Side-chain changes in a minibinder against a COG1058 family protein

We start with a helical minibinder of 64 residues, modelled with its first helix lying across the target and its third helix touching a neighbouring loop. The target is a Spirochaetota protein annotated as ADP-ribose pyrophosphatase of the COG1058 family / nicotinamide-nucleotide amidase, and our sequence may be one domain of it.

Here is the target: MAIAESCTGGRVLAQLTAVPGSSAVLWGGVVSYSNESKVTLLGVETDLIGKNGAVSPEVAIAMARGIQRRSKTDWAVAVTGIAGPSGGSIEKPVGTIWVGCCDSSGNNSVRLQHFDGDRSLVQKWATEETLKVLLEMVDNA

And here is the starting design: SHIRKMVARRFFIFLGILKLAREGELDEAERRGEALERELAGERNPKRRRLGDRTRALLEEIRQ

Predicted starting complex, target first:
Amino acid sequence: MAIAESCTGGRVLAQLTAVPGSSAVLWGGVVSYSNESKVTLLGVETDLIGKNGAVSPEVAIAMARGIQRRSKTDWAVAVTGIAGPSGGSIEKPVGTIWVGCCDSSGNNSVRLQHFDGDRSLVQKWATEETLKVLLEMVDNA
Amino acid sequence: SHIRKMVARRFFIFLGILKLAREGELDEAERRGEALERELAGERNPKRRRLGDRTRALLEEIRQ
Repeated sequence: MAIAESCTGGRVLAQLTAVPGSSAVLWGGVVSYSNESKVTLLGVETDLIGKNGAVSPEVAIAMARGIQRRSKTDWAVAVTGIAGPSGGSIEKPVGTIWVGCCDSSGNNSVRLQHFDGDRSLVQKWATEETLKVLLEMVDNA
Repeated sequence: SHIRKMVARRFFIFLGILKLAREGELDEAERRGEALERELAGERNPKRRRLGDRTRALLEEIRQ
């Protein structure tokens, strides 16, 4: 499996690597924090980010596909969101999290969550939601 | 492959047990740990057997 993070800052990878023997299942991943790093590291198109914003279902899927292609793993998951305290809008308030996932067979999906908390809590819950989406994708494979 | 799915599923079961234990849900963590230990009891591959050893160690910690 492979992971593309943004607002979670490596927290998903940290939880996965905390389990001894995680190298049996985890290829690795990236923290594509800036919009430019999403382009450079994951091949997310600049126009996609410009049109939809980095916190969007389209960019979450593109991030997941980007890391899946680079890793050639069976499963990939990506998370992008607004941890705050700033950066929110009426349409995308602080706590808005998109989790995208895909597999090597071309299937993909996205999930929207809104977490009402400070920056640290939003990052924690976004991490937990990302792991949940990944597990569900594996279970349904 | 089916083996890769099986290995990934067992890994996530273990991660879920660890999270439950950390959150103080010790009865549920123990129940799931015992179920995972039973599933792993017949595993002969040395790399896949390591998760069984880790599961036993975690159960010992939970029971203290």

Walk along the binder's first helix with me. R4 forms a salt bridge with target D74, while K5 and A8 rest against target W75. Then F11, F12, F14 and L15 cover a largely nonpolar surface that includes target L16, V19, L131, L134 and L135. Farther along, binder K19 and E23 lie near target E128, and over on the third helix, R54 meets target P20.

All the structures and binding effects here are computed, and it would take experiments to confirm them. Each round changes the binder and compares the result with the running best, which at first is the starting design.

1. Consider K5Q. The binder's lysine lies against target W75 and A141 and hydrogen-bonds to the backbone of A141. Relative to the running best, predicted affinity is lowered, so we keep lysine. The variant has no reliable pose to inspect, but glutamine is shorter and uncharged, and either difference might matter beside the end of the target chain.

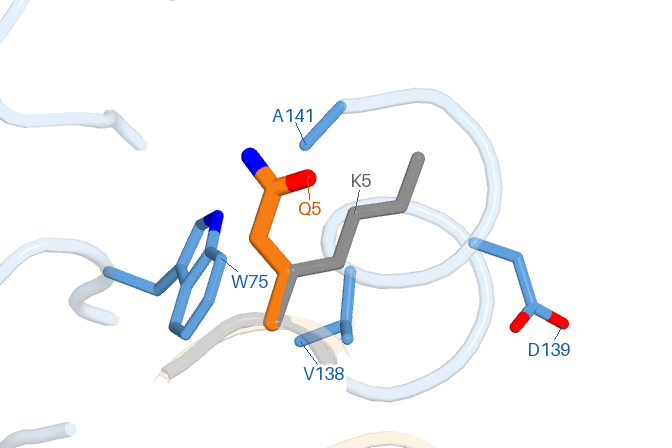
K5Q is overlaid on the earlier design's pose, with the old side chain in gray, the new one in orange, and target W75, V138, D139 and A141 in blue. Here and below, any dashes link polar atoms that lie close in one sampled model; the discussion ignores those that don't recur across predictions.

2. Now take A8L and F12G together. A8 touches target W75, and F12 reaches target M1, L16, L134 and L135. The pair is predicted to render the binder less potent at binding, and neither change is kept. The model cannot place this variant with confidence. Glycine removes a large nonpolar side chain and tends to loosen helices, while leucine may crowd position 8, but we cannot separate those effects.

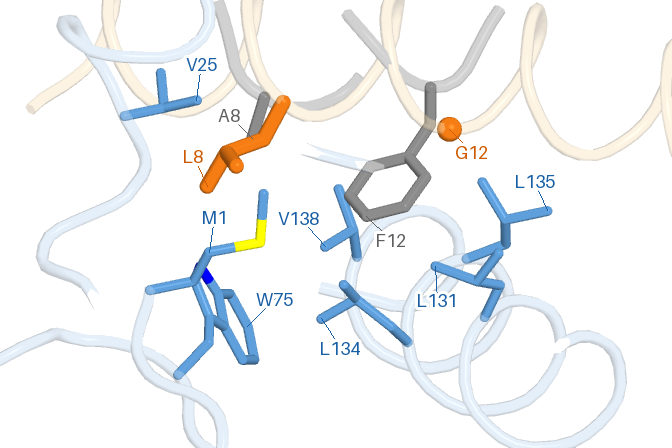
A8L and F12G are shown with target M1, W75, L134 and L135 among their neighbours.

3. F11H alters the ring that sits against target L16, V19, S22 and V25. When it is introduced into the running best, modelled binding is weakened, and phenylalanine stays. The new contacts are uncertain. A plausible explanation is that this mostly greasy patch offers histidine's ring nitrogens little in exchange for the water they give up.

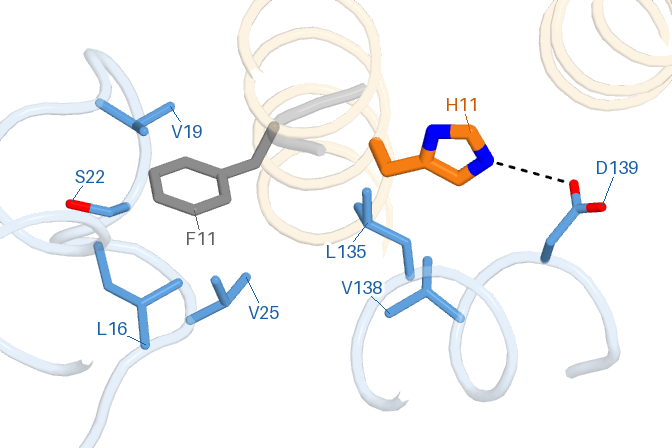
F11H appears beside target L16, V19, S22 and V25.

4. Consider L15V, where the binder's leucine contacts target L131. Computed affinity falls, and the starting design remains the running best. No dependable pose emerges. Valine branches close to the backbone and is less comfortable in a helix, so its shape may be the difficulty.

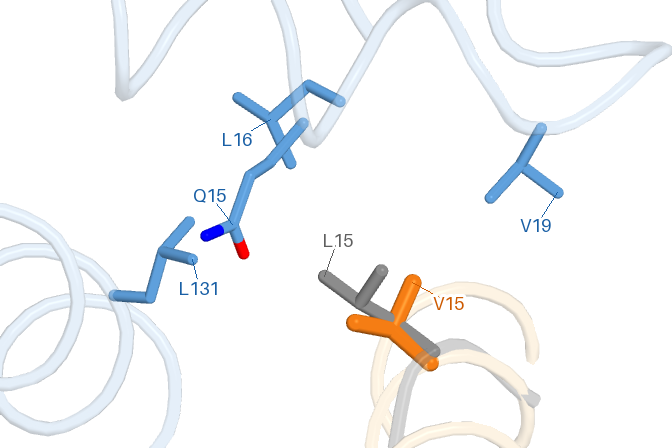
L15V is shown with target Q15, L16, V19 and L131.

5. R4M comes paired with E60R. R4 lies against target D74 and forms a salt bridge with it, whereas E60, on the third helix, has no consistent target partner. Together they are expected to make the binder less potent, and both are set aside. With the placement unresolved, we cannot tell whether the cost comes from putting a nonpolar side chain near an aspartate or from reversing the charge at position 60.

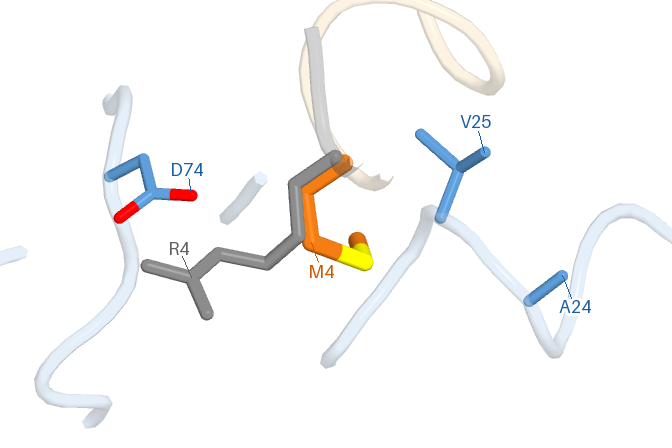
R4M is shown near target A24, V25 and D74.

6. Next come L15S and L51Y. L15 touches target L131, and L51, on the third helix, makes no lasting contact with the target. When both are introduced, predicted binding is improved, and this becomes the running best. S15 now sits against target V19, Y51 meets target G21 and hydrogen-bonds to its backbone, and binder R50 picks up target A24. Closer engagement of the third helix may be the benefit, although neither change is tested alone.

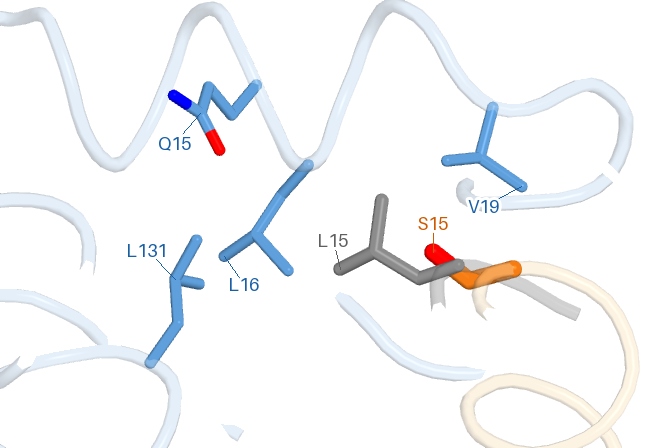
L15S appears with target Q15, L16, V19 and L131.

7. Consider R54L, replacing the arginine that rests on target P20. Predicted affinity is raised by a large margin, and we carry the change forward. Leucine rests on the same proline, and binder F14 now reaches it too. Proline presents a nonpolar ring, so a compact hydrocarbon side chain probably suits it better than a long, charged one.

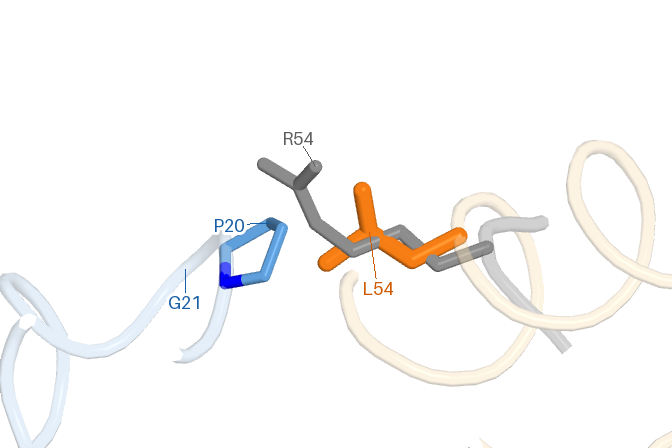
R54L is shown beside target P20 and G21.

8. R9Y replaces an arginine that, in the running best, forms a salt bridge with target D139. The change is predicted to render the binder far less potent, so arginine stays. The variant finds no convincing position on the target. Tyrosine cannot supply the positive charge, which suggests that this ion pair helps hold the first helix in place.

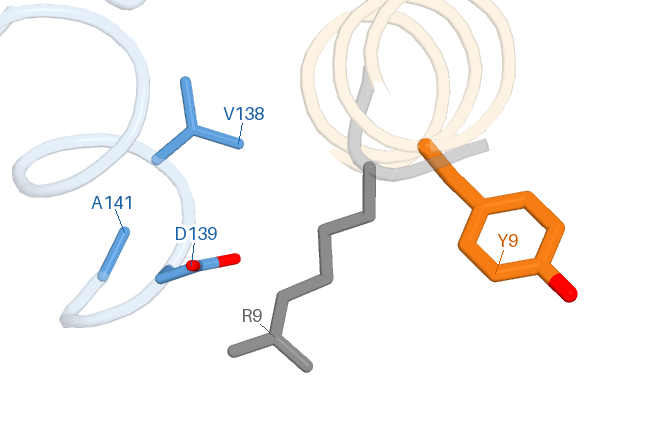
R9Y is overlaid on the earlier design's pose near target V138, D139 and A141.

9. A8G removes the methyl group tucked against target W75 and V138. When it is introduced, computed binding is weakened, and we keep alanine. Glycine only grazes target V25 and V138. It likely leaves a small gap, and its flexibility may also make the helix less stable.

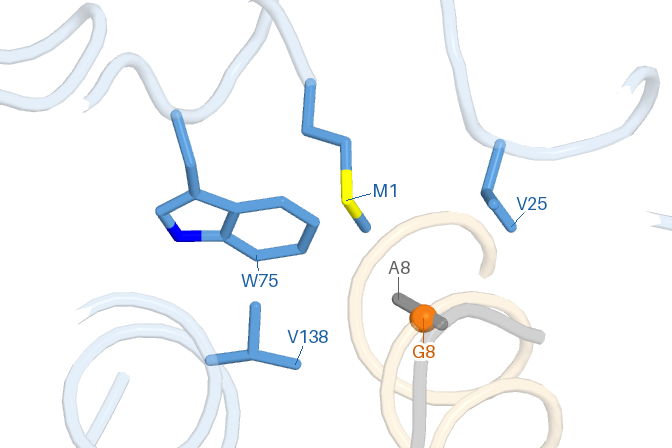
A8G is shown with target M1, V25, W75 and V138.

10. Consider S1Y with F14Y. S1, at the binder's tip, just brushes target D74, while F14 covers target V19 and P20. Modelled affinity is lowered, and neither change goes forward. Yet Y1 now lies against target D74 and W75, and Y14 keeps the old partners, so the contacts do not explain the loss. A hydroxyl beside the nonpolar loop residues could be costly, but either change might be responsible.

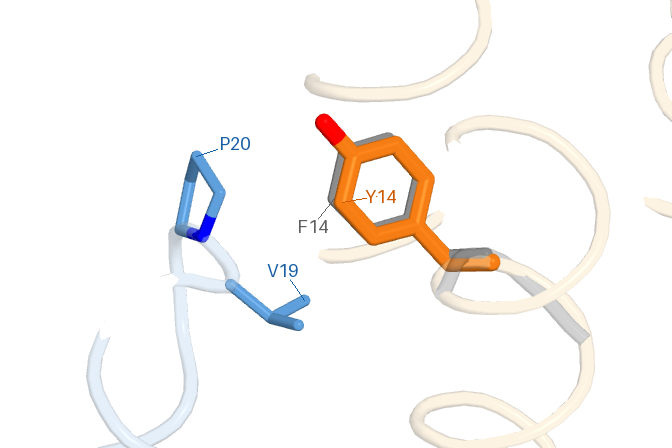
F14Y appears next to target V19 and P20.

11. A8Y puts a large ring where alanine meets target W75 and V138. This is expected to leave the binder less potent, so alanine stays. Tyrosine touches target M1, V25, W75 and V138 and hydrogen-bonds to the M1 backbone. Binder F11 also reaches target M1, and binder K5 gains a hydrogen bond to the backbone of target D139 but loses target W75. The ring may be displacing its neighbour. Taken with glycine, this suggests a space that is about alanine's size.

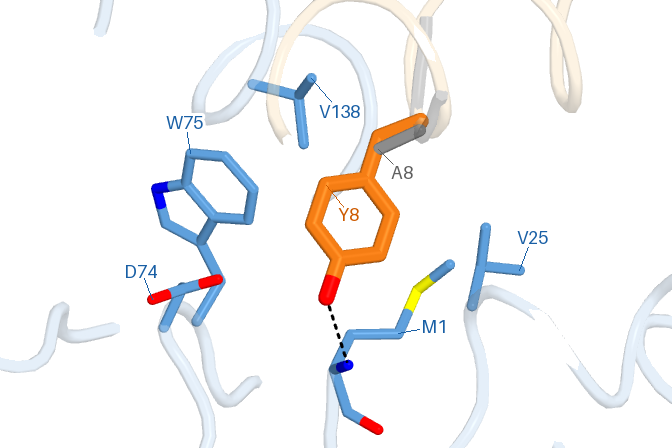
A8Y is shown among target M1, V25, D74, W75 and V138.

12. K5H takes us back to the lysine that touches target W75 and A141 and bonds to the A141 backbone. When histidine is introduced, predicted binding is left essentially unchanged, and the running best keeps lysine. H5 contacts target W75, V138 and A141 and hydrogen-bonds to the V138 backbone, while binder F12 also gains target V138. Histidine seems to offer comparable packing and an alternative backbone bond, a fit that glutamine perhaps cannot achieve.

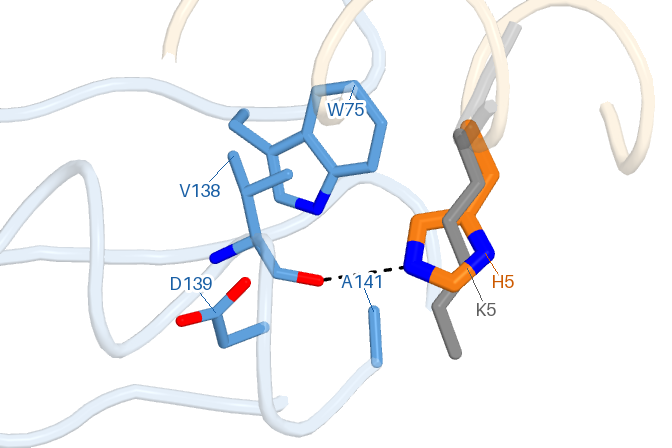
K5H appears with target W75, V138, D139 and A141.

13. Consider G42R, in a binder loop with no regular contact with the target. Computed affinity is neither appreciably raised nor lowered, and we stay with glycine. Arginine finds no steady partner either, presumably because this loop lies too far from the interface.

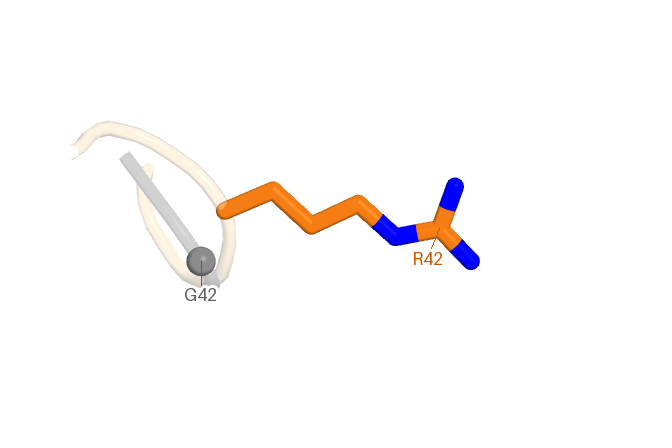
G42R is shown with no target residue close enough to draw.

14. F12L changes the side chain that now sits against target M1, L134 and L135. It is predicted to render the binder more potent, and it joins the running best. Leucine keeps those same partners. Elsewhere, binder K5 gains contact with target V138 and D139, including a hydrogen bond to the D139 backbone, while binder R4, F14 and S15 lose their packing against target D74, P20 and V19, respectively. A smaller nonpolar side chain may let the helix settle differently while still filling this patch.

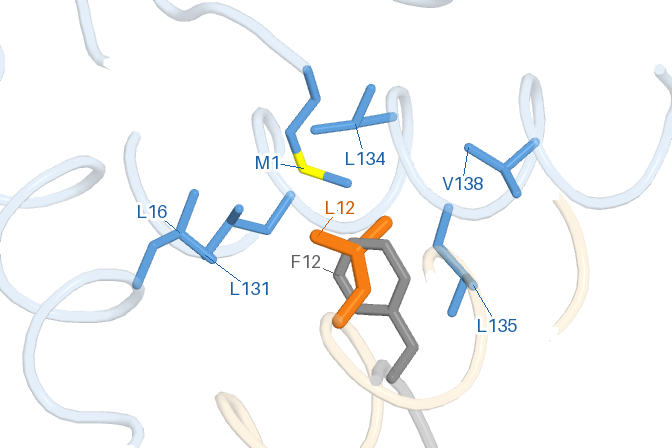
F12L is shown among target M1, L16, L131, L134, L135 and V138.

15. R4N replaces the arginine that still forms a salt bridge with target D74. When it is introduced, modelled binding is improved, and we carry it forward. N4 only skims target W75, but binder H2 and the backbone of binder I3 now hydrogen-bond to target D74. A short polar residue may give the start of the binder room to approach. The salt bridge appears dispensable here, which cautions us against blaming its loss for round 5.

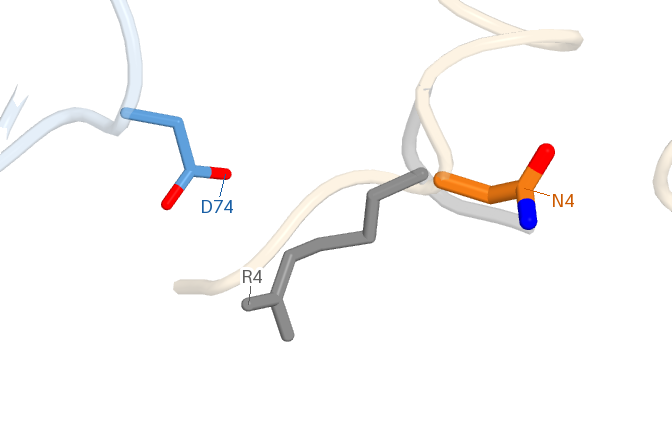
R4N appears beside target D74.

16. Consider K5M. Lysine at this stage touches target W75 and A141 and hydrogen-bonds to the backbones of target D139 and A141. Predicted affinity is lowered sharply, and lysine stays. Methionine fits against target W75, V138 and A141, but its side chain cannot donate a hydrogen bond. Binder H2 and I3 also lose their bonds to target D74, and binder S15 loses contact with target L16. Packing alone seems insufficient at position 5.

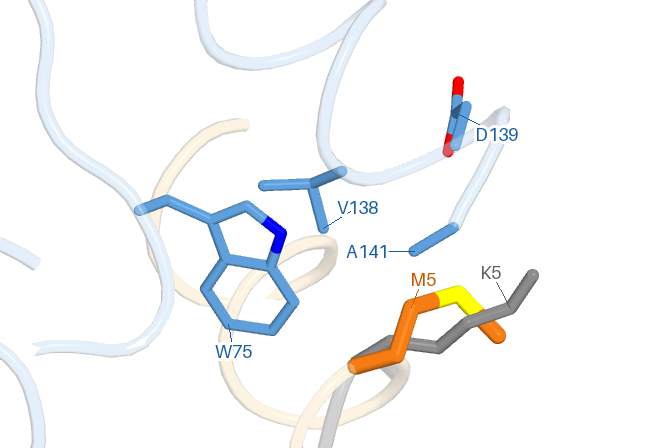
K5M is shown with target W75, V138, D139 and A141.

17. Now take E23P with L54F. In the running best, E23 forms a salt bridge with target K124, and L54 rests on target P20. The pair is expected to make the binder far less potent, and both are dropped. There is no trustworthy pose to interpret. Proline removes the charge and can disrupt a helix, while phenylalanine may be too bulky for the target loop, and either could account for the result.

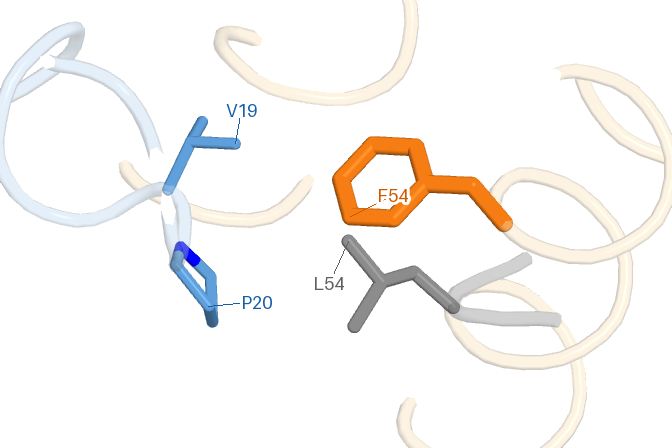
L54F is overlaid on the earlier design's pose beside target V19 and P20.

18. K5V puts a short, branched residue in place of the lysine that touches target W75 and bonds to the backbones of target D139 and A141. When it is introduced, computed binding is weakened, so we retain lysine. Valine touches target W75 and A141 without those hydrogen bonds. As with methionine, binder H2 and I3 let go of target D74, and binder S15 of target L16. Again, the likely missing piece is a donor that can reach the target backbone.

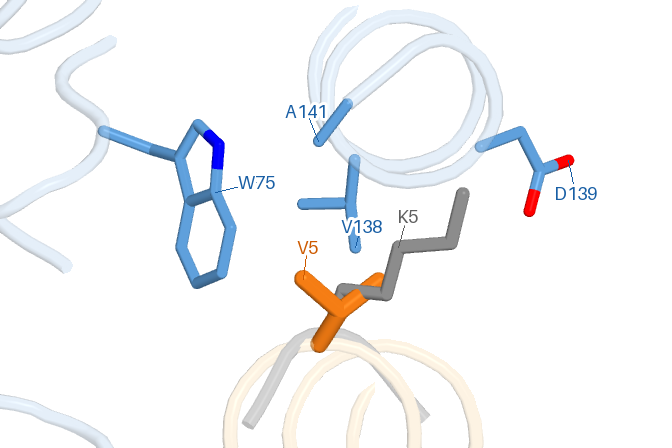
K5V appears with target W75, V138, D139 and A141.

19. Consider R10D, a charge reversal at a first-helix position with no stable target contact. Predicted affinity is raised, and the variant becomes the running best. Aspartate has no stable target contact either. Binder H2 and I3 lose their bonds to target D74, and binder R9 stops touching target L135, so the contacts do not explain the gain. Reduced repulsion within an arginine-rich binder is one possibility.

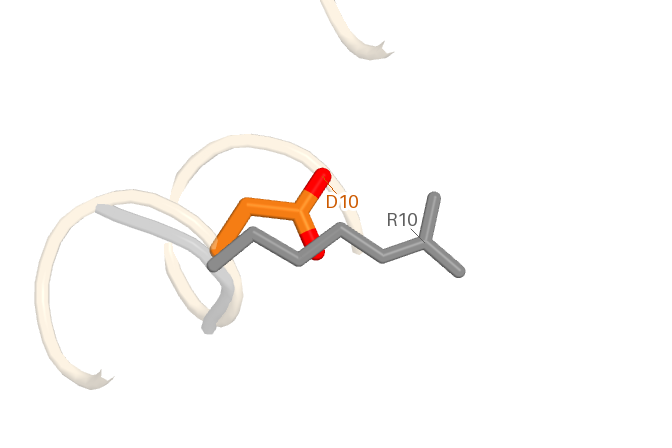
R10D is shown with no target residue near enough to include.

The best design overall carries R4N, R10D, F12L, L15S, L51Y and R54L. It is predicted to bind far better than the start, and its interface is modelled with confidence.

Here is its sequence: SHINKMVARDFLIFSGILKLAREGELDEAERRGEALERELAGERNPKRRRYGDLTRALLEEIRQ

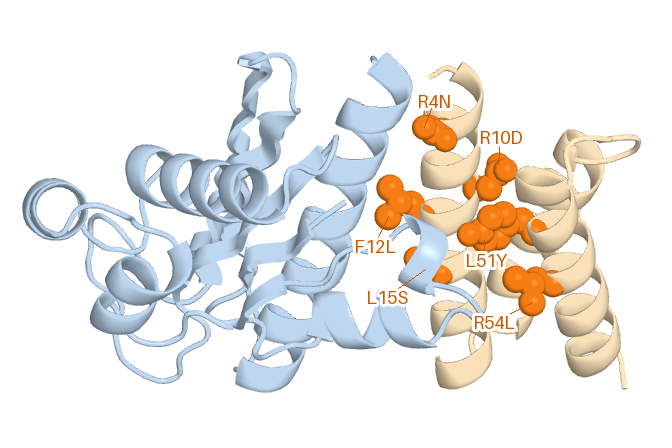
The whole final complex shows the target in pale blue and the binder in pale orange, with side chains that differ from the start as orange spheres.

So what does this target want from a binder? The predictions favor a helix with a nonpolar face and carefully sized side chains. That means alanine at binder position 8 against target W75, phenylalanine at 11 over the patch around target L16, V19 and V25, and leucine at 12 against target M1, L134 and L135. Binder I13, F14 and L18 extend that face. On the third helix, leucine at 54 against target P20 brings the largest predicted gain of any round.

Around that face, the predictions favor particular polar anchors: lysine at binder position 5, bonding to the backbones of target D139 and A141, and arginine at 9, paired with target D139. Histidine at 5 does about as well where it is tried. Serine at 15, which ends up hydrogen-bonded to target Q15, and tyrosine at 51 are supported only as a pair, and in the final model it is binder R50 that bonds to the target loop, at the P20 backbone. Asparagine at 4 and aspartate at 10 are also favored, despite making little or no direct contact.

As for what to avoid, the predictions argue against glutamine, methionine or valine at binder position 5, glycine or a large ring at 8, tyrosine in place of the charge at 9, histidine at 11, and valine at 15. They also give us reason to be wary of adding bulk for the sake of extra contacts, since a variant can touch more of this target and still be predicted to bind it less well.